Antibody variants against a plasmid stabilization protein

The binder covers a largely helical surface of a plasmid stabilization protein from Alphaproteobacteria, where acidic side chains are interspersed with arginines and a tryptophan. It is an antibody Fv, and its heavy chain (HC) and light chain (LC) are each numbered sequentially. Every structure and binding outcome here is a computed prediction, with nothing measured.

Target sequence: MADIIVSQQAEDDFERLWRTIALDNDDAADRLLRAINVKIERLRIFPEIGRARDDLRPGARGLVHGSYLILYEYDAARDVVTIVTVVEGMRDLDRLF

Starting design: VH: QVQLQESGPGLVKPSETLSLTCTVSGFSVSGQDLHWVRQAPGKGLEWLGVIYYNGRTNYNTPFTSRLTISVDTSKNQFSLKLSSVTAADTAVYYCAKSLSRALLHWGQGTLVTVSS VL: EIVLTQSPDFQSVTPKEKVTITCRASQSVSIRLHWYQQKPDQSPKLLIKHADMLDSGIPSRFSGSGSGTDFTLTINSLEAEDAATYYCQQGKSLPSTFGQGTKLEIK

Folding the sequences together gives this model.
């Protein structure tokens, strides 16, 4: 099974997403992060299931949850998945460049 | 990689102000929720307070009149000041960064002794 | 303020055994219950967040369960390195609070 590493950028993105929703509904914020985590955990068994997103970042793959894109990279030689960032729609894409 | 490190005097006299600094690397103190926690020798963990990403603070009830948490973004540091200390304030003090209110990254801790 | 009560306070355990630690909250904390491990002279280390989410790099022998007021940390097949004090912490209501701790020692 692949190892999952969460980058500092992705940590900050998760906290920002949680905080934004928690202003109105803490439970909804927790449910969102849990649902995203379920999709990320699948990458331990199926690290290449995400669609190739070289258009956003060379070598990247993406998982989609609702309006959120979870961008990750897979190093097959090390069997390691790195979660690079989580973005919502077009407004967050500037951080990729 | 994320690192937090506490610094400050290890000995403080009663009635004076305990002052600690947490120096961070691997992230910016701006945009983060940053906490102080302490642990008296042989005792459990006690949450002291938080400074939120937007600069607001929240302090544990016994400390509301004595505690100040602040951020210095130019030095990438945040600090704790606890006034009017007594021997009961002797503890190991930790700084921490939270993720969804879980304390994910901790400093190594610094012992502060309050003694004459 | 929400009081967290852990059980047991102390347990002497044999390697390879299953160990269960409980945390009871005086009010519902939903799933905002987190577990930490602290070894002597070290900082606390996050093990489990949000009741059952294993933190990055934590061995799979650790698991968490519960919601509301009753929570459990389980260590399947205890290892010698798991000797430590364990704390629960609630992040639902301010002030944030910790349980009193559970110390596990190896027989």
């Amino acid at each position: 099974m692949a190892d999952i590493i969460v980058s500092q950028q992705a940590e900050d993105d998760f906290e920002r997403l949680w905080r934004t929703i928690a202003l109105d509904n803490d439970d909804a914020a927790d449910r969102l992060l849990r649902a995203i985590n379920v999709k990320i955990e699948r990458l331990r068994i199926f690290p290449e299931i995400g669609r190739a997103r070289d258009d956003l970042r060379p070598g990247a793959r993406g998982l989609v949850h609702g309006s959120y894109l979870i961008l990750y990279e897979y190093d097959a030689a090390r069997d390691v998945v790195t979660i690079v960032t989580v973005v919502e729609g077009m407004r967050d894409l500037d951080r990729l460049f | 990689q994320v690192q937090l490190q506490e610094s400050g005097p290890g000995l403080v006299k009663p009635s004076e102000t305990l002052s600690l600094t947490c120096t961070v690397s691997g992230f910016s103190v701006s945009g983060q929720d940053l906490h102080w926690v302490r642990q008296a020798p042989g005792k459990g963990l006690e949450w002291l307070g938080v400074i939120y990403y937007n600069g607001r603070t929240n302090y544990n009830t016994p400390f509301t009149s004595r505690l100040t948490i602040s951020v210095d973004t130019s030095k990438n540091q945040f600090s704790l000041k606890l006034s009017s200390v007594t021997a009961a304030d002797t503890a190991v003090y930790y700084c921490a960064k939270s993720l969804s209110r879980a304390l994910l990254h901790w400093g190594q801790g610094t012992l502060v002794t309050v003694s004459s | 303020e929400i009081v967290l009560t852990q059980s047991p306070d102390f347990q002497s355990v044999t390697p390879k055994e299953k160990v269960t630690i409980t945390c009871r909250a005086s009010q519902s904390v939903s799933i905002r219950l987190h577990w930490y491990q602290q070894k002597p002279d070290q900082s606390p280390k996050l093990l489990i967040k949000h009741a059952d989410m294993l933190d990055s790099g934590i061995p799979s022998r650790f698991s968490g369960s519960g919601s509301g007021t009753d929570f459990t940390l389980t260590i399947n097949s205890l290892e010698a390195e798991d000797a430590a004090t364990y704390y629960c912490q609630q992040g639902k209501s301010l002030p944030s609070t910790f349980g009193q701790g559970t110390k596990l020692e190896i027989k």

In the starting model, HC Lys97, Leu99, Leu104 and His105 gather around target Glu11. HC Leu99 and Ser100 meet target Glu15, HC Ser100 and Arg101 lie against target Trp18, and HC Asp33 pairs with target Arg19. LC Arg32 bridges to target Asp26, Asp27 and Asp30, while LC Asp52 pairs with target Arg34. Each variant is made from and compared with the parent, meaning the best design so far.

1. The variant with glutamate in place of HC Asp33, arginine in place of HC Lys97 and serine in place of LC Gly91 is predicted to be affinity-lowering. In the parent, the two HC residues form salt bridges with target Arg19 and Glu11 respectively, and the glycine has no stable contact. Larger side chains may fit poorly despite keeping their charges, but the variant cannot be placed reliably and no single edit can be blamed. The parent stays.

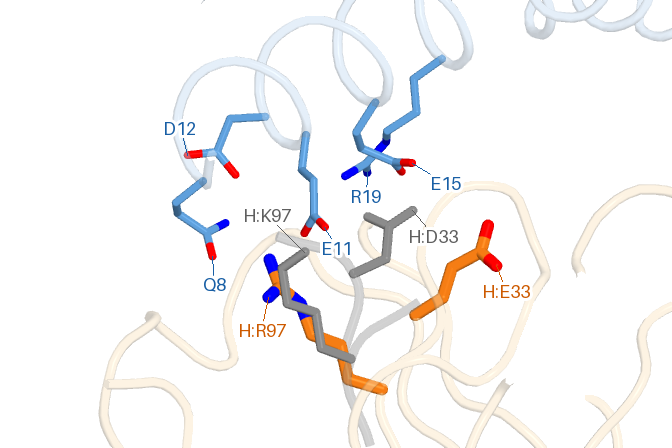
Glutamate in place of HC Asp33 and arginine in place of HC Lys97, with old side chains gray, new ones orange, and target residues including Glu11, Glu15 and Arg19 blue. Dashes in these pictures mark polar contacts in a single prediction; the discussion ignores those that don't recur across predictions.

2. Per the model, arginine in place of HC Asp33 probably impairs recognition of the target, and the edit is dropped. The aspartate pairs with target Arg19 while sitting near the like charge of target Glu15. The variant's geometry is uncertain, but facing Arg19 with another arginine plausibly costs more than any attraction to Glu15 returns.

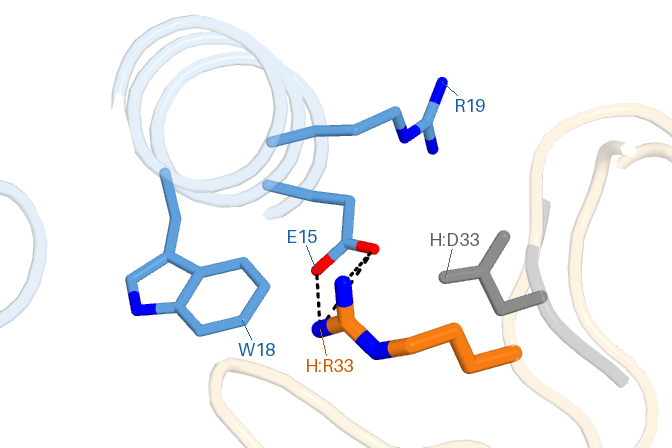
Arginine in place of HC Asp33, with target Glu15, Trp18 and Arg19.

3. Asparagine in place of HC His105 ranks below the parent in predicted binding. The histidine hydrogen-bonds to target Glu11. Asparagine can also donate a hydrogen bond but is shorter and may not reach, though there is no dependable structure to check this against. Histidine stays.

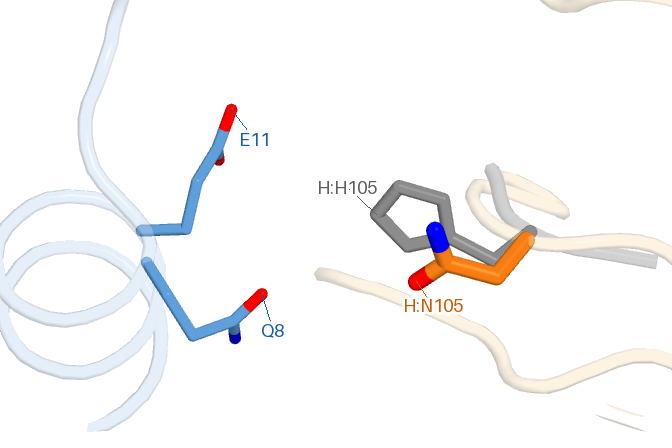
Asparagine in place of HC His105, with target Gln8 and Glu11.

4. The variant with arginine in place of HC Lys97, glutamate in place of LC Ile31 and isoleucine in place of LC Met53 is computed to lower affinity. In the parent, the lysine pairs with target Glu11, the isoleucine rests against target Asp30 and the methionine against target Asn37. The model settles on no clear arrangement for the variant, so the effects cannot be separated. None of the edits is kept.

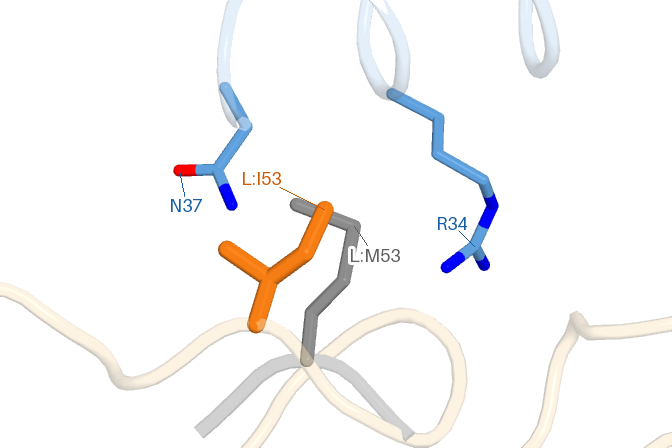
Isoleucine in place of LC Met53, with target Arg34 and Asn37.

5. According to the model, asparagine in place of LC Met53 probably weakens recognition, so methionine remains. Its long, flexible side chain lies against target Asn37. A shorter, polar one may leave that space unfilled, although the new contacts are unresolved.

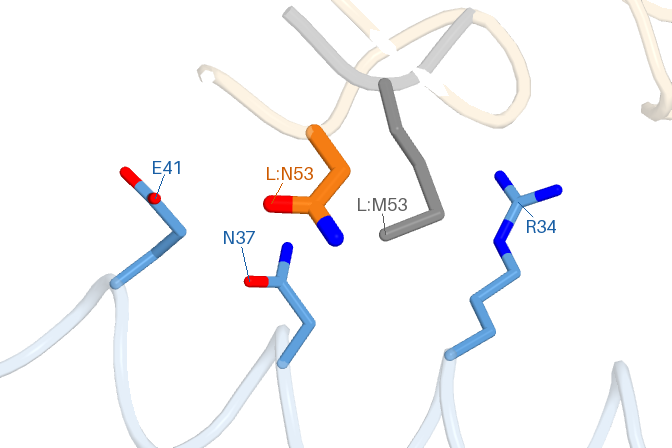
Asparagine in place of LC Met53, with target Arg34, Asn37 and Glu41.

6. The prediction for arginine in place of LC Leu54 puts it above the parent. Leucine makes no lasting contact, whereas arginine reaches from this CDR-L2 position to form a salt bridge with target Glu41. It also comes near target Arg44, but the new pairing appears to outweigh that repulsion. This variant becomes the parent.

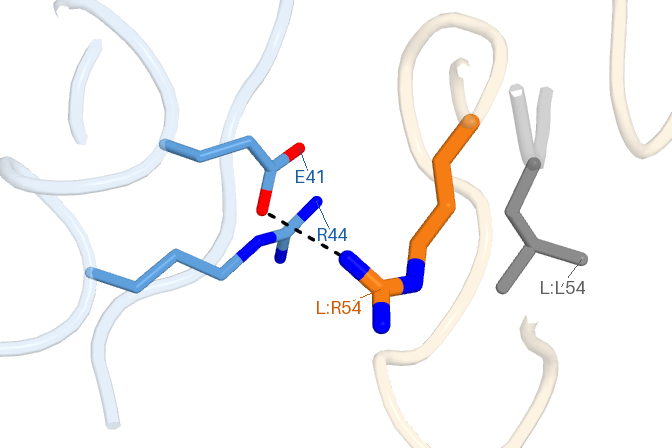
Arginine in place of LC Leu54, with target Glu41 and Arg44.

7. The variant with glutamine in place of HC Arg101 is predicted to roughly preserve affinity. Arginine lies against target Trp18 and pairs with target Asp26, and glutamine holds neither contact. Elsewhere, HC Gly31 gains a backbone hydrogen bond to target Arg19 and LC Lys92 gains a salt bridge with target Asp27, which may offset the loss. The parent is retained.

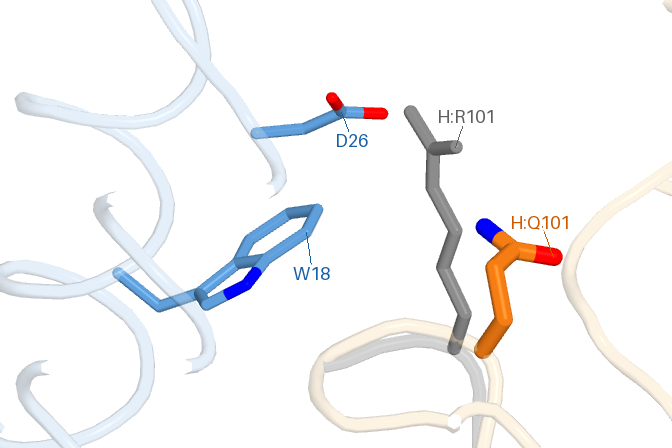
Glutamine in place of HC Arg101, with target Trp18 and Asp26.

8. Per the model, arginine in place of HC Leu99 probably impairs recognition severely. This CDR-H3 leucine nestles against target Glu11 and Glu15. A positive charge might seem suited to those neighbours, yet the variant has no trustworthy placement. The site may depend on a compact nonpolar group fitting against the carbon stems of the glutamates. Leucine is kept.

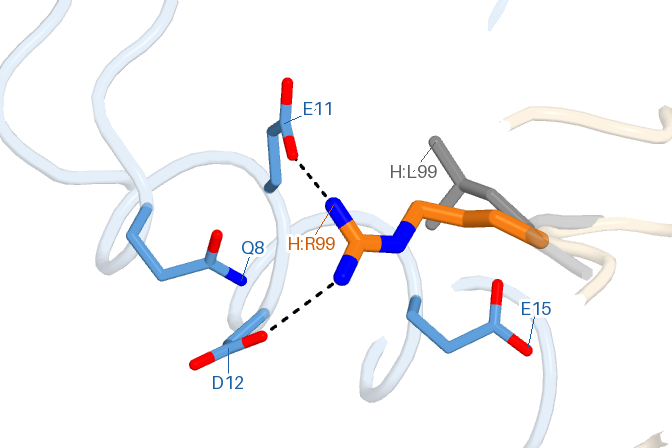
Arginine in place of HC Leu99, with target Gln8, Glu11, Asp12 and Glu15.

9. Lysine in place of HC Leu99 falls far below the parent in computed binding and is set aside. Again the model cannot say what replaces leucine's contacts with target Glu11 and Glu15. Since the slimmer lysine also does poorly, the trouble is more likely charge or the loss of leucine's branched shape than arginine's bulk alone.

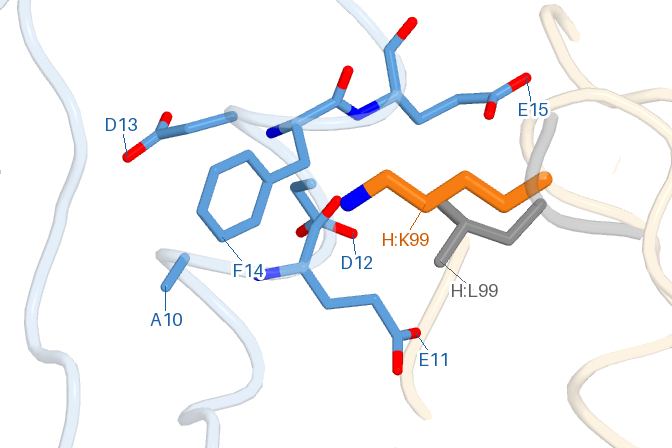
Lysine in place of HC Leu99, laid onto the parent's pose, with target residues including Glu11, Phe14 and Glu15.

10. The variant with tyrosine in place of LC Arg54 is predicted to be strongly affinity-lowering. Tyrosine cannot form the salt bridge with target Glu41, and its rigid ring may also be hard to accommodate. The modelled complex is too uncertain to distinguish these causes. Arginine stays.

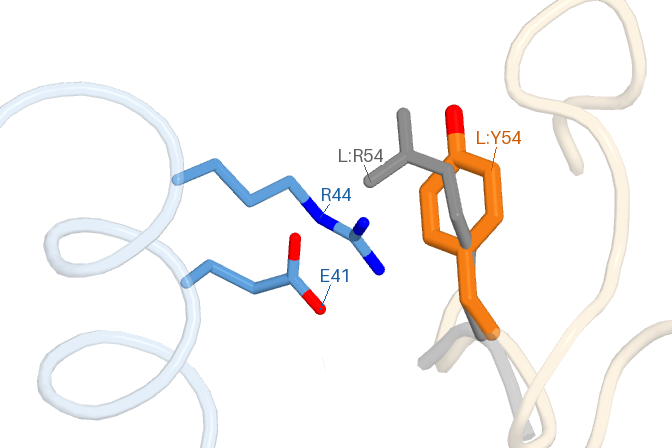
Tyrosine in place of LC Arg54, with target Glu41 and Arg44.

11. In the model, histidine in place of HC Ser98 probably harms recognition greatly, and it is not adopted. Serine only grazes target Glu15, and the variant yields no reliable structure, so the contacts do not explain the size of the drop. The ring might disturb the loop that carries HC Leu99 and Ser100.

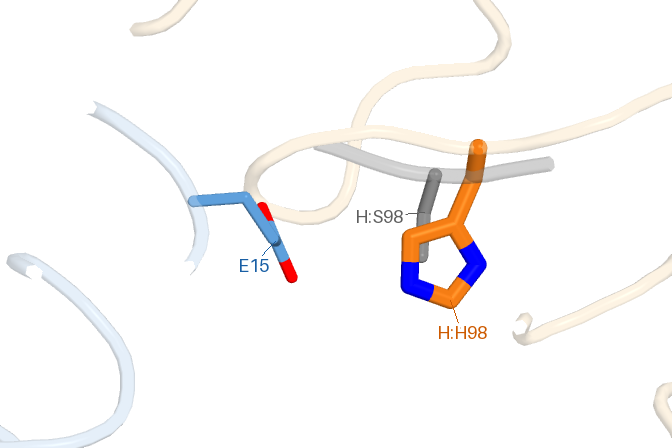
Histidine in place of HC Ser98, with target Glu15.

12. Combining aspartate in place of HC Gly31, tyrosine in place of LC Arg32 and glutamate in place of LC Arg54 puts predicted binding far below the parent's. The glycine only brushes target Arg19, but LC Arg32 pairs with target Asp26, Asp27 and Asp30, and LC Arg54 with target Glu41. Removing one positive charge and reversing the other is a likely cause, though the edits are not isolated and the new geometry is undetermined. The parent stands.

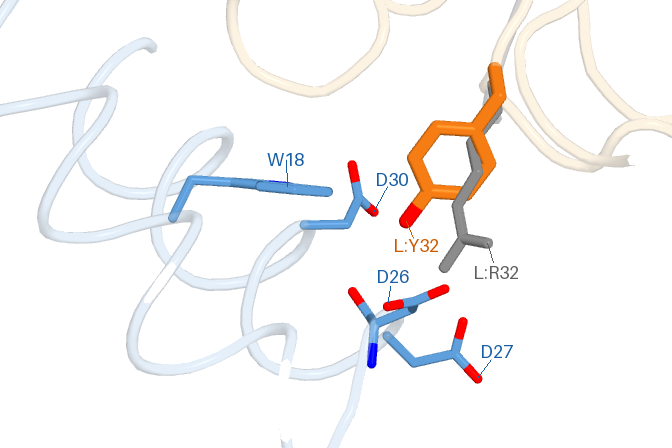
Tyrosine in place of LC Arg32, with target Trp18, Asp26, Asp27 and Asp30.

13. The variant with glutamate in place of HC Ser98 is predicted to be strongly affinity-enhancing and becomes the parent. Serine's marginal contact with target Glu15 gives way to a marginal one with target Arg19, too little to explain the gain directly. Elsewhere, HC Ser100 gains a hydrogen bond to target Glu15, HC Asp33 is no longer close to that like charge, and LC Arg32 settles against target Asp30. On the other hand, HC Tyr53 eases off target Arg19, while HC Arg101 nears it and loses the bridge to target Asp26. Attraction toward Arg19 may help the loop seat better overall.

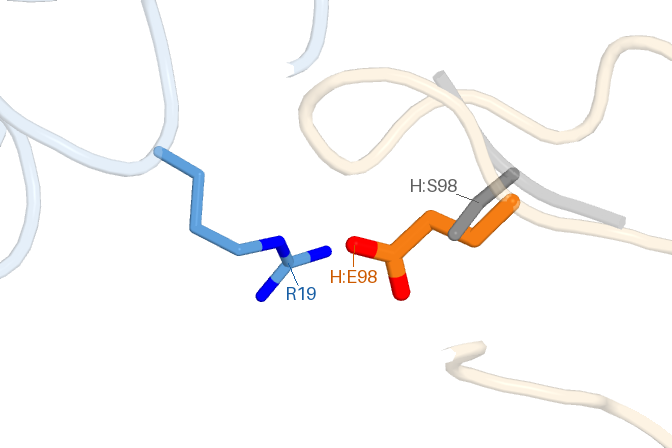
Glutamate in place of HC Ser98, with target Arg19.

14. Per the model, glutamate in place of LC Ile31 probably enhances recognition, and the edit is carried forward. Isoleucine contacts target Asp30 and Arg34, whereas glutamate lies against Arg34 alone, whose opposite charge presumably suits it. LC His50 gains a backbone hydrogen bond to the same arginine, while LC Arg32 loses its close fit against target Asp30. This edit was also part of variant 4, on an earlier parent, so a losing combination does not rule out each of its members.

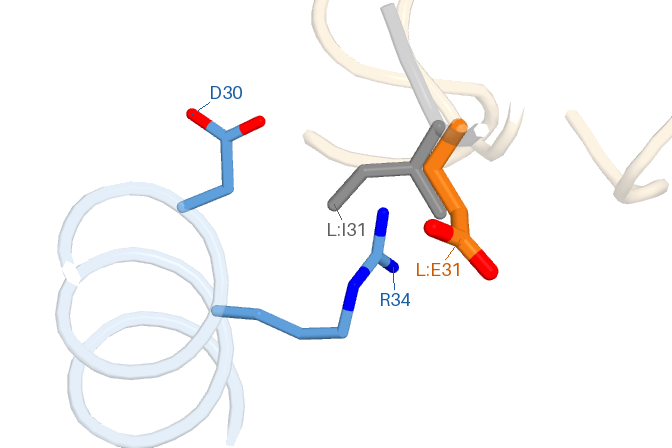
Glutamate in place of LC Ile31, with target Asp30 and Arg34.

15. Alanine in place of LC Arg54 ranks below the parent in modelled binding. Alanine only skims target Arg44, removing both the repulsion there and the salt bridge with target Glu41. The net loss supports the reading that the bridge is worth its unfavorable neighbour. Arginine is retained.

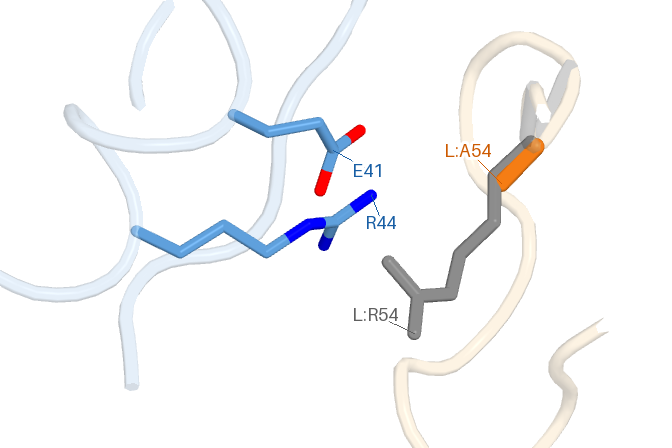
Alanine in place of LC Arg54, with target Glu41 and Arg44.

16. The variant with arginine in place of HC Glu98, threonine in place of HC Arg101 and phenylalanine in place of HC Leu104 is computed to lower affinity sharply and is discarded. The new arginine pairs with target Glu15 but sits near the like charge of target Arg19. Threonine keeps contact with target Trp18, as phenylalanine does with target Glu11. HC His105 loses its snug fit against that glutamate, and LC Arg32 gains a hydrogen bond to the backbone of target Asp26. The charge reversal at HC position 98 is a reasonable suspect, but it is not tested alone.

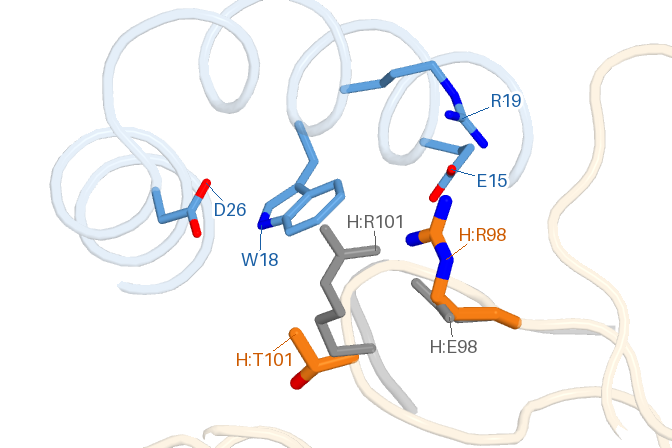
Arginine in place of HC Glu98 and threonine in place of HC Arg101, with target Glu15, Trp18, Arg19 and Asp26.

17. According to the model, threonine in place of HC Tyr53, lysine in place of HC Arg101 and lysine in place of HC Leu104 together probably improve recognition, and all are kept. Threonine, like the tyrosine, makes only glancing contact with target Arg19. HC Lys101 still rests on target Trp18 but avoids the old close approach to Arg19, and HC Lys104 touches target Glu11 more lightly than leucine does. LC Ser60 gains contact with target Arg44. Reduced repulsion may contribute, but the credit belongs to the set.

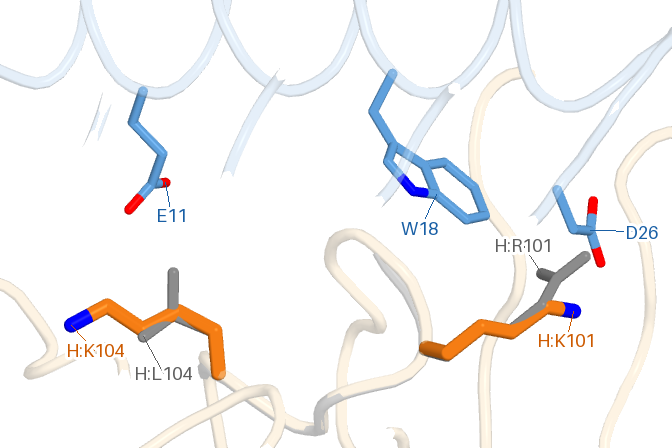
Lysines in place of HC Arg101 and Leu104, with target Glu11, Trp18 and Asp26.

Variant 17 is the best design overall, with a confidently modelled interface and predicted binding far above the start. It differs from the start by HC Thr53, Glu98, Lys101 and Lys104 and by LC Glu31 and Arg54.

Final design: VH: QVQLQESGPGLVKPSETLSLTCTVSGFSVSGQDLHWVRQAPGKGLEWLGVIYTNGRTNYNTPFTSRLTISVDTSKNQFSLKLSSVTAADTAVYYCAKELSKALKHWGQGTLVTVSS VL: EIVLTQSPDFQSVTPKEKVTITCRASQSVSERLHWYQQKPDQSPKLLIKHADMRDSGIPSRFSGSGSGTDFTLTINSLEAEDAATYYCQQGKSLPSTFGQGTKLEIK

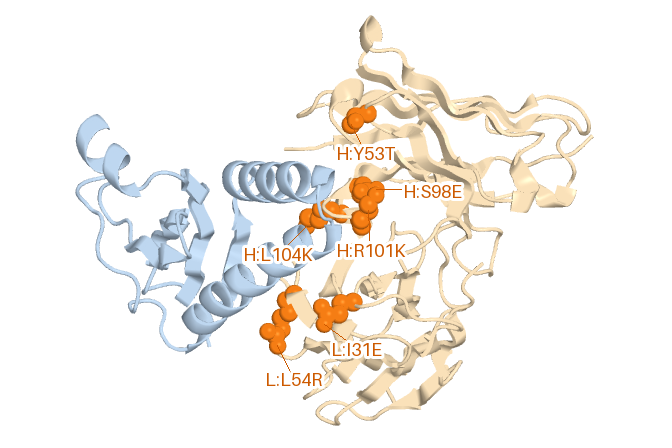
The whole final complex, with the target pale blue, the binder pale orange and side chains that differ from the start as orange spheres.

On the HC, the predictions favor nonpolar Leu99 against target Glu11 and Glu15, supported by hydrogen bonds from HC His105 to the first and HC Ser100 to the second. They favor acidic side chains near target Arg19, namely HC Asp33 in a salt bridge and HC Glu98, whose benefit seems largely indirect. HC position 101 covers target Trp18 and appears more tolerant of change.

On the LC, they favor charges matched locally to the target. LC Arg32 pairs with target Asp26 and Asp30, and LC Arg54 with target Glu41, while LC Glu31 and Asp52 both bridge to target Arg34 in the final model. LC Met53 supplies a long nonpolar side chain across target Leu33, Arg34 and Asn37. At the edge, LC Ser56, Gly57 and Ile58 hydrogen-bond to target Val6, Ile4 and Arg44 respectively, though no variant tests them.

The predictions argue against positive charge at HC positions 33 and 99, histidine and possibly arginine at HC position 98, asparagine in place of HC His105 or LC Met53, and giving up LC Arg54. On this mixed surface, a nearby target acid is not sufficient reason to add a basic residue, because the favored side chain also has to suit the available space and the target's neighbouring arginines.